Q: What is the target, and where does the binder sit?

A: It is the protein component of ribonuclease P, the enzyme that trims precursor tRNAs, from Bacteroidota. The binder, a nanobody, covers part of a helix and the neighbouring strands and loops. All structures and binding changes here are computed from predicted interfaces, not measured.

Q: The target sequence is: MSFSYPKKEKLKSQKLIEKLFSEGKSIGAYPLRIVYLKSNFEDDTRFKTGVSVSKRNFKNAVDRNHIKRLLREAYRLNKAVYFNNILSSYALMILYIGKDGTDFESINTKMKDLLDAFSKKVSETK

The starting nanobody is: EVQLVESGGGLVQAGGSLRLSCVASGITIKNAWMAWYRQPPGNERDWVATIIDNFTMYADSVKGRFTVSRDNAKNTLYLQMNSLEPEDTATYYCWDNEHNIWGQGTLVTVSS

Predicted starting complex, target first:
């Protein structure tokens, strides 16, 4: 079981990001939200995932980057457990929509809830 | 009954500005995934902007010129359109992702 979050699994294509926000769906576990879109990738990558923090809630880039690091760490540690039974490929964006600062323990707890809900939702789809 | 009603369209000179409104009734749009689309004459409907809670995302063609926002007290979605160009001419629609509901559209015509 890999806990890595390599460059090929990072969502960076502007076109794919636009498609995600024009055609995707979302599930929330406040203060987190996941936006997802079933996708096909040319390599064997199953998930391309990005993280984002609302600029409206956090004007300071240092604060946004801190929260982004917490999101990536929590995602990296939990993805394998919750994605093991997902057969399709997805583009994902994990959003922090909270208005207050946070810590890893809080983020990690809600990341588990979020990924569990996502996994259950997409595993119902055939 | 759930309705989205757009307004604020009209004729504007290139370089000008307009603000579109989308008033929702029968649903609350607070924190919802709402979006603006546009349909140029004789063309398909194109995505313009999305707002989810207070997170926003824009099509490349409108970045820096358009701003989506929401007034929860008025249950209204806005699109501020600046530096308008003739290629922005279209019927603009607001859309609610969760319920897949569209408004009737409001026409924006940008003349050179």

How do they meet?

A: Numbering runs sequentially along each chain, without an antibody scheme. Binder Trp33 in CDR1, framework Trp47 and much of CDR2 gather around the target's helical Phe21. CDR2 also reaches target Ser52, Leu95 and Ile97, while binder Tyr37, Thr50 and Asn97 hydrogen-bond to the target backbone.

Q: What does the first trial, p.Met57Tyr, do?

A: Met57, in CDR2, rests against target Ile17 and Phe21. The mutation is predicted to be helpful, and this design becomes the current lead. Tyr57 keeps only the Phe21 contact, which binder Phe55 loses, and the backbone of binder Asn31 gains a hydrogen bond to target Arg33. A rigid aromatic ring may suit Phe21 better than flexible methionine does.

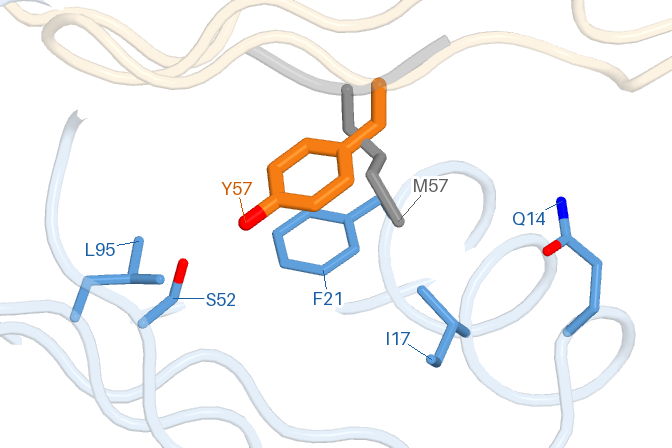
The p.Met57Tyr mutation near target Ile17 and Phe21, with the old side chain gray, the new one orange and target residues blue. These views use one predicted model apiece and draw its polar contacts as dashes; the description keeps to bonds found in a majority of the models.

Q: What about p.Phe55Ala?

A: In the current lead, CDR2's Phe55 lies against target Ser52, Val53, Ser54, Leu95 and Tyr96. Alanine is predicted to be very harmful. No reliable binding arrangement emerges, probably because a methyl group cannot fill the space the ring leaves.

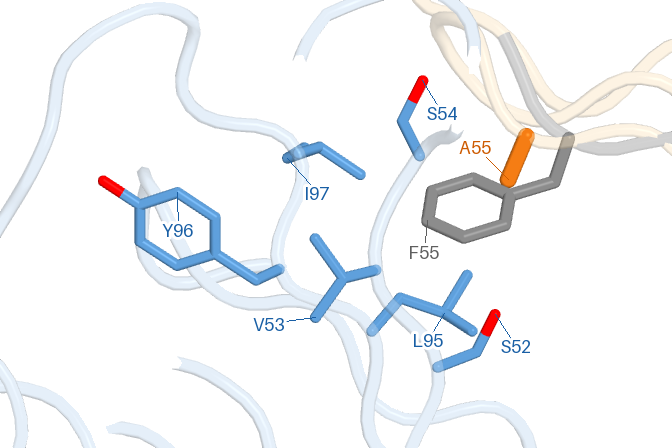
The p.Phe55Ala mutation beside target Ser52, Val53, Ser54 and Leu95.

Q: And p.Phe55Leu/p.Tyr57Leu?

A: Binder Phe55 covers that patch around target Leu95, and Tyr57 touches target Phe21. Together the mutations are predicted to be severely harmful, leaving the nanobody's placement uncertain. Leucine is hydrophobic but lacks a ring's flat face, which may matter at either position.

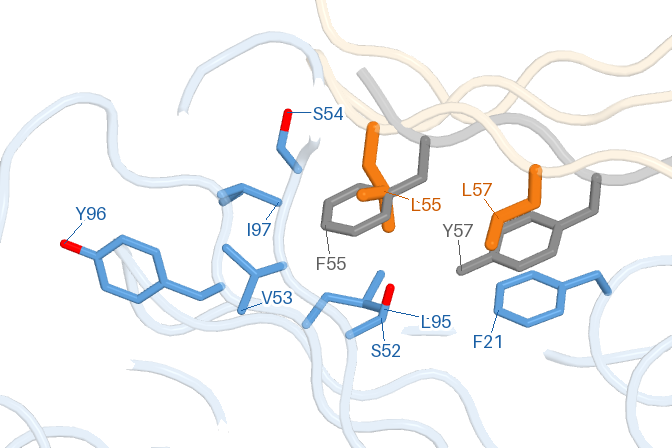
The p.Phe55Leu/p.Tyr57Leu pair with target Phe21, Ser52 and Leu95.

Q: How does p.Ile52Phe/p.Asn54His fare?

A: Within CDR2, Ile52 contacts target Phe21, Arg33 and Leu95, while Asn54 touches target Arg56 and hydrogen-bonds to Asn57. This pair is predicted to be strongly harmful, with no dependable complex to inspect. Phenylalanine may crowd isoleucine's niche, although the histidine could also be responsible.

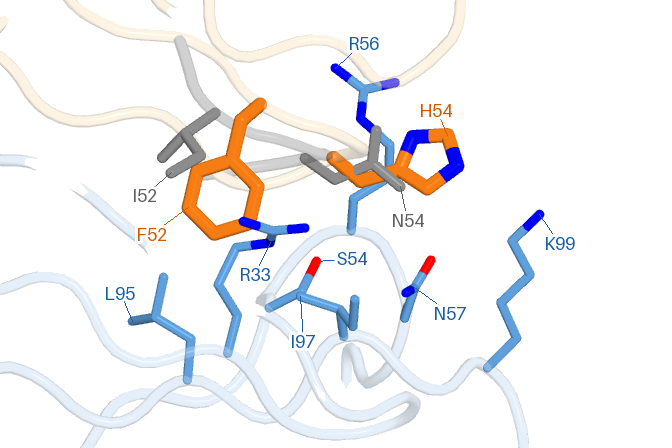
The p.Ile52Phe/p.Asn54His pair with target Arg33, Arg56, Asn57 and Leu95.

Q: What happens with p.Ile52Lys/p.Phe55Tyr?

A: Both original binder residues lean on target Leu95 and its surroundings. Replacing them is predicted to be very harmful, and the docking becomes unreliable. Burying a charge or an added hydroxyl could be costly, but the trial cannot separate the two.

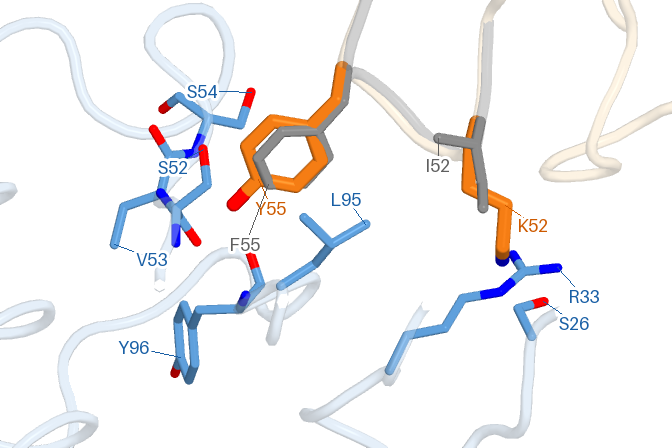
The p.Ile52Lys/p.Phe55Tyr variant overlaid on the earlier design's pose, near target Arg33, Ser52 and Leu95.

Q: What about p.Asn54Asp/p.His99Arg?

A: Binder Asn54 meets the target loop at Arg56 and Asn57, whereas His99, in CDR3, has no lasting target contact. The combination is predicted to be helpful, and both mutations join the current lead. Asp54 keeps the Asn57 hydrogen bond and trades the Arg56 contact for a salt bridge with target Lys99. Binder Arg99 still has no steady partner, but its neighbour Glu98 now pairs with target Arg33. An acid plausibly suits this basic region, though neither mutation can be credited alone.

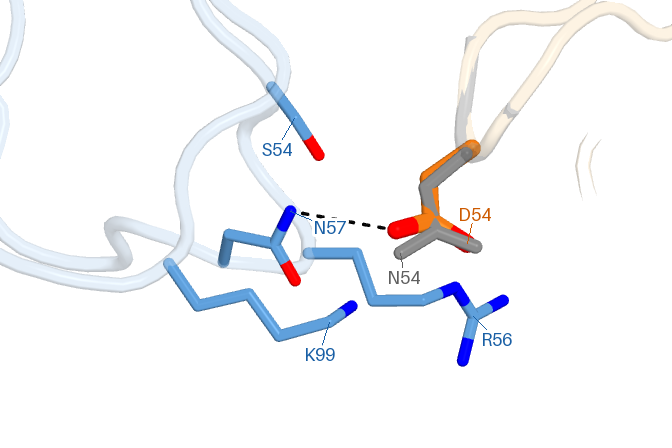
The p.Asn54Asp mutation among target Arg56, Asn57 and Lys99.

Q: And p.Ile52Tyr/p.Glu98Arg?

A: Binder Ile52 nestles against target Phe21, Leu95 and Arg33, the arginine that binder Glu98 pairs with. The trial is predicted to be highly harmful and yields no trustworthy pose. Crowding by tyrosine and repulsion between arginines are both possible causes.

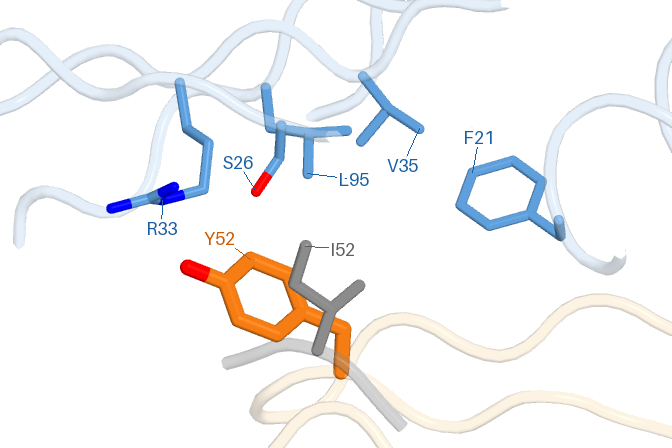
The p.Ile52Tyr mutation near target Phe21, Arg33 and Leu95.

Q: What does p.Tyr58Arg do?

A: Tyr58, in CDR2, only grazes target Glu18. Arginine is predicted to be harmless, with no real gain, so the current lead stands. It too just brushes Glu18, probably engaging too little for the opposite charges to matter.

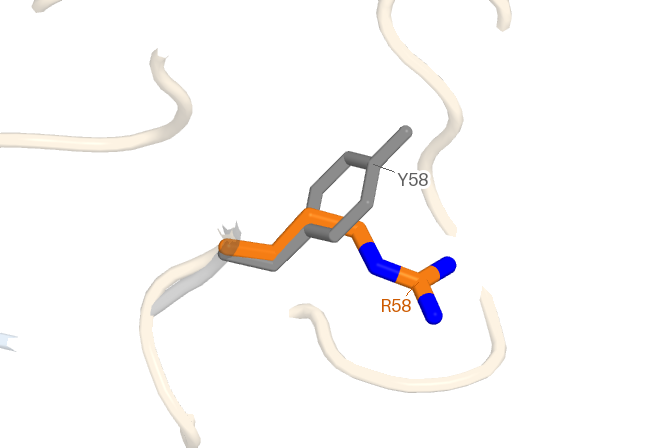
The p.Tyr58Arg mutation, with no target residue near enough to draw.

Q: How about p.Thr50Glu?

A: CDR2's Thr50 sits against target Phe21 and hydrogen-bonds to its backbone. Glutamate is predicted to be severely harmful, and the binder can no longer be placed with confidence. The likely problem is a longer, charged side chain that cannot donate threonine's hydrogen bond.

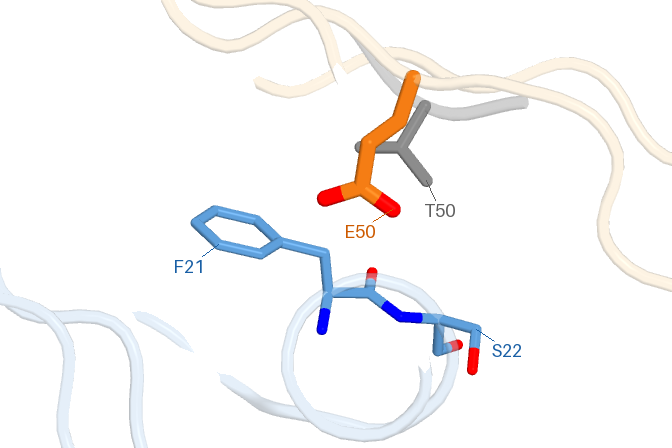
The p.Thr50Glu mutation beside target Phe21 and Ser22.

Q: What comes of p.Phe55Thr/p.Tyr57Ile?

A: In the current lead, Phe55 spans target Ser52 through Ser54 plus Leu95, and Tyr57 touches target Ile17 and Phe21. The pair is predicted to be very harmful. Thr55 retains only Leu95 and Ile57 only Phe21. Binder Asn31 loses its hydrogen bond, while the backbone of binder Asp60 gains one to target Glu18. The smaller, branched side chains seem to cover too little surface.

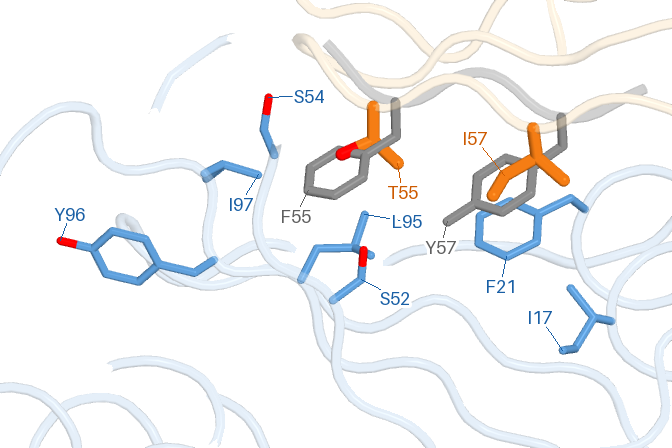
The p.Phe55Thr/p.Tyr57Ile pair with target Ile17, Phe21, Ser52 and Leu95.

Q: And p.Asp53His?

A: Asp53, in CDR2, forms a salt bridge with target Arg33 and rests on Ile97. Histidine is predicted to be harmless but no better, and is not kept. It still touches Ile97, but binder positions 31, 52 and 53 lose their Arg33 contacts, and binder Asp54 loses its bridge to target Lys99. Those interactions may contribute little overall, perhaps because water competes for the charged groups.

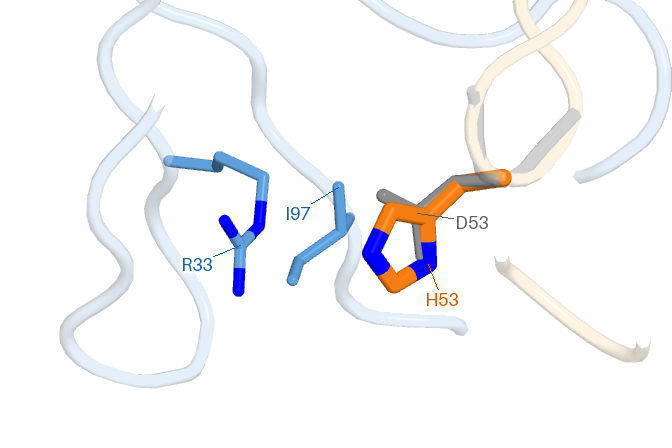
The p.Asp53His mutation next to target Arg33 and Ile97.

Q: What about p.Asp53Glu/p.Phe55Ile?

A: Binder Asp53 engages target Arg33 and Ile97, and Phe55 covers target Ser52 through Ser54 and Leu95. Changing both is predicted to be strongly harmful. Glu53 keeps only Ile97, Ile55 keeps only Ser54 and Leu95, and binder Asn31 loses its hydrogen bond. Since the previous trial tolerates similar Arg33 losses, the missing ring is the likelier cause.

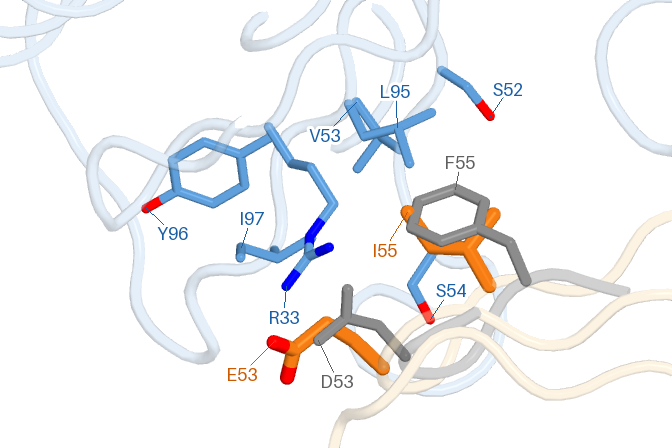
The p.Asp53Glu/p.Phe55Ile pair with target Arg33, Ser54, Leu95 and Ile97.

Q: How does p.Asp54Lys turn out?

A: Binder Asp54 hydrogen-bonds to target Asn57 and pairs with target Lys99. Reversing its charge is predicted to be harmful. Lys54 loses both interactions, rests against target Arg56 and brings a positive charge near Lys99, so repulsion probably contributes.

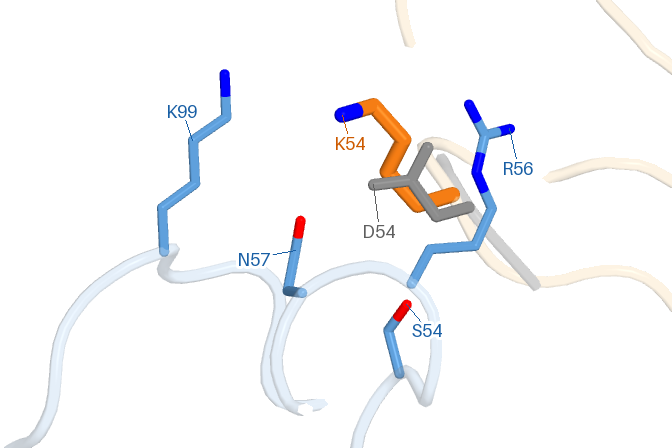
The p.Asp54Lys mutation among target Arg56, Asn57 and Lys99.

Q: And p.Tyr57Asp?

A: Binder Tyr57 lies on the target helix at Ile17 and Phe21. Aspartate is predicted to be very harmful, and it scarcely reaches Phe21. Binder Asp54 loses its hydrogen bond and Glu98 its salt bridge, while binder Tyr37, Phe55 and Val68 gain contacts with target Ser22, Phe21 and Arg56, respectively. A short, charged side chain probably suits this hydrophobic surface poorly and shifts the interface.

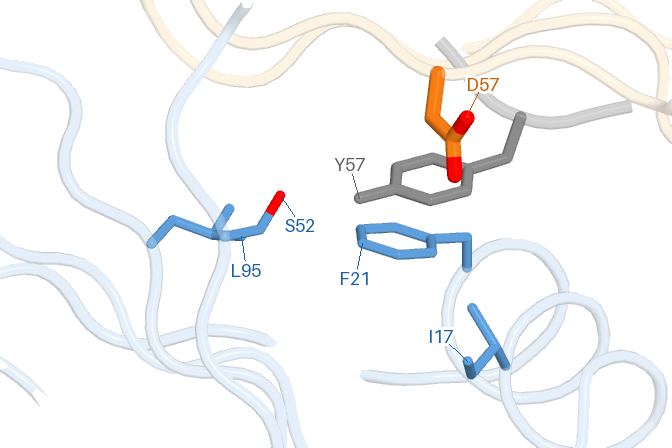
The p.Tyr57Asp mutation near target Ile17 and Phe21.

Q: What does p.Phe55Trp do?

A: Binder Phe55 contacts target Ser52, Val53, Ser54 and Leu95. Tryptophan is predicted to be highly harmful. Yet it keeps those contacts, reaches target Ile97 and hydrogen-bonds to Ser52. The contacts do not explain the result, though the larger ring might strain the fit.

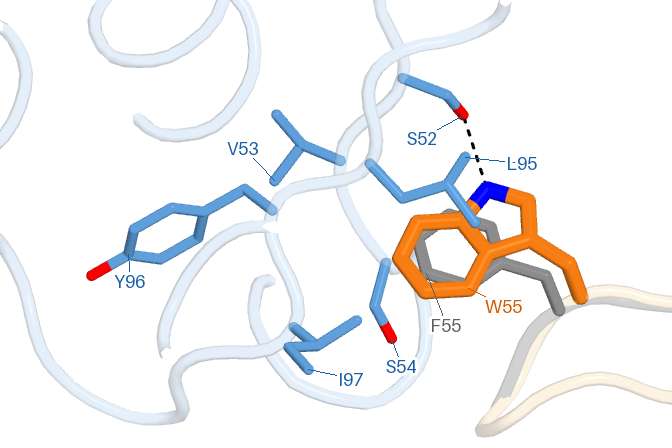
The p.Phe55Trp mutation with target Ser52, Leu95 and Ile97.

Q: What about p.Trp33Phe/p.Ala59Pro?

A: CDR1's Trp33 lies against target Phe21, Gly24, Lys25, Ser26 and Val35, while CDR2's Ala59 merely skims target Glu18. The pair is predicted to be helpful, and both enter the current lead. Phe33 and Pro59 keep the same contacts, leaving the gain unexplained. A neater ring fit or a stiffer backbone could contribute.

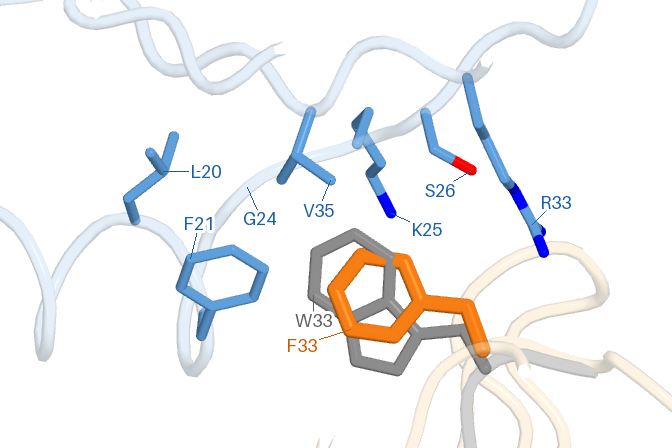
The p.Trp33Phe mutation against target Phe21, Gly24, Lys25, Ser26 and Val35.

Q: Which design is best overall?

A: The one carrying p.Trp33Phe/p.Asn54Asp/p.Met57Tyr/p.Ala59Pro/p.His99Arg. It is predicted to be far better than the starting nanobody, with a confidently modelled interface.

Its sequence is: EVQLVESGGGLVQAGGSLRLSCVASGITIKNAFMAWYRQPPGNERDWVATIIDDFTYYPDSVKGRFTVSRDNAKNTLYLQMNSLEPEDTATYYCWDNERNIWGQGTLVTVSS

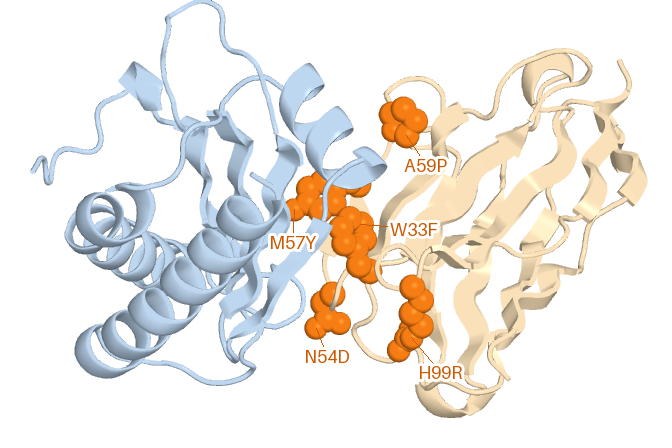
The whole final complex, with the target pale blue, the binder pale orange and side chains that differ from the start as orange spheres.

Q: What does this target want from a binder?

A: The predictions favor closely fitted hydrophobic side chains over target Phe21 and Leu95. At binder position 55 they favor phenylalanine: both alanine and tryptophan are very harmful alone, as is every combination replacing it. Position 57 favors tyrosine over methionine and strongly disfavors aspartate. Position 33 accommodates either aromatic tried, with phenylalanine preferred when accompanied by Pro59. Thr50 is worth keeping for its hydrogen bond to the target backbone, and Ile52 looks safest unchanged, although its replacements only come in pairs.

Around that core, the predictions favor aspartate over lysine at binder position 54, facing the target's basic loops, and the best design retains the hydrogen bonds from binder Tyr37 and Asn97. Binder positions 53 and 58 show room for variation. The changes to avoid are adding charge against target Phe21, resizing binder Phe55 and placing a positive side chain beside target Lys99.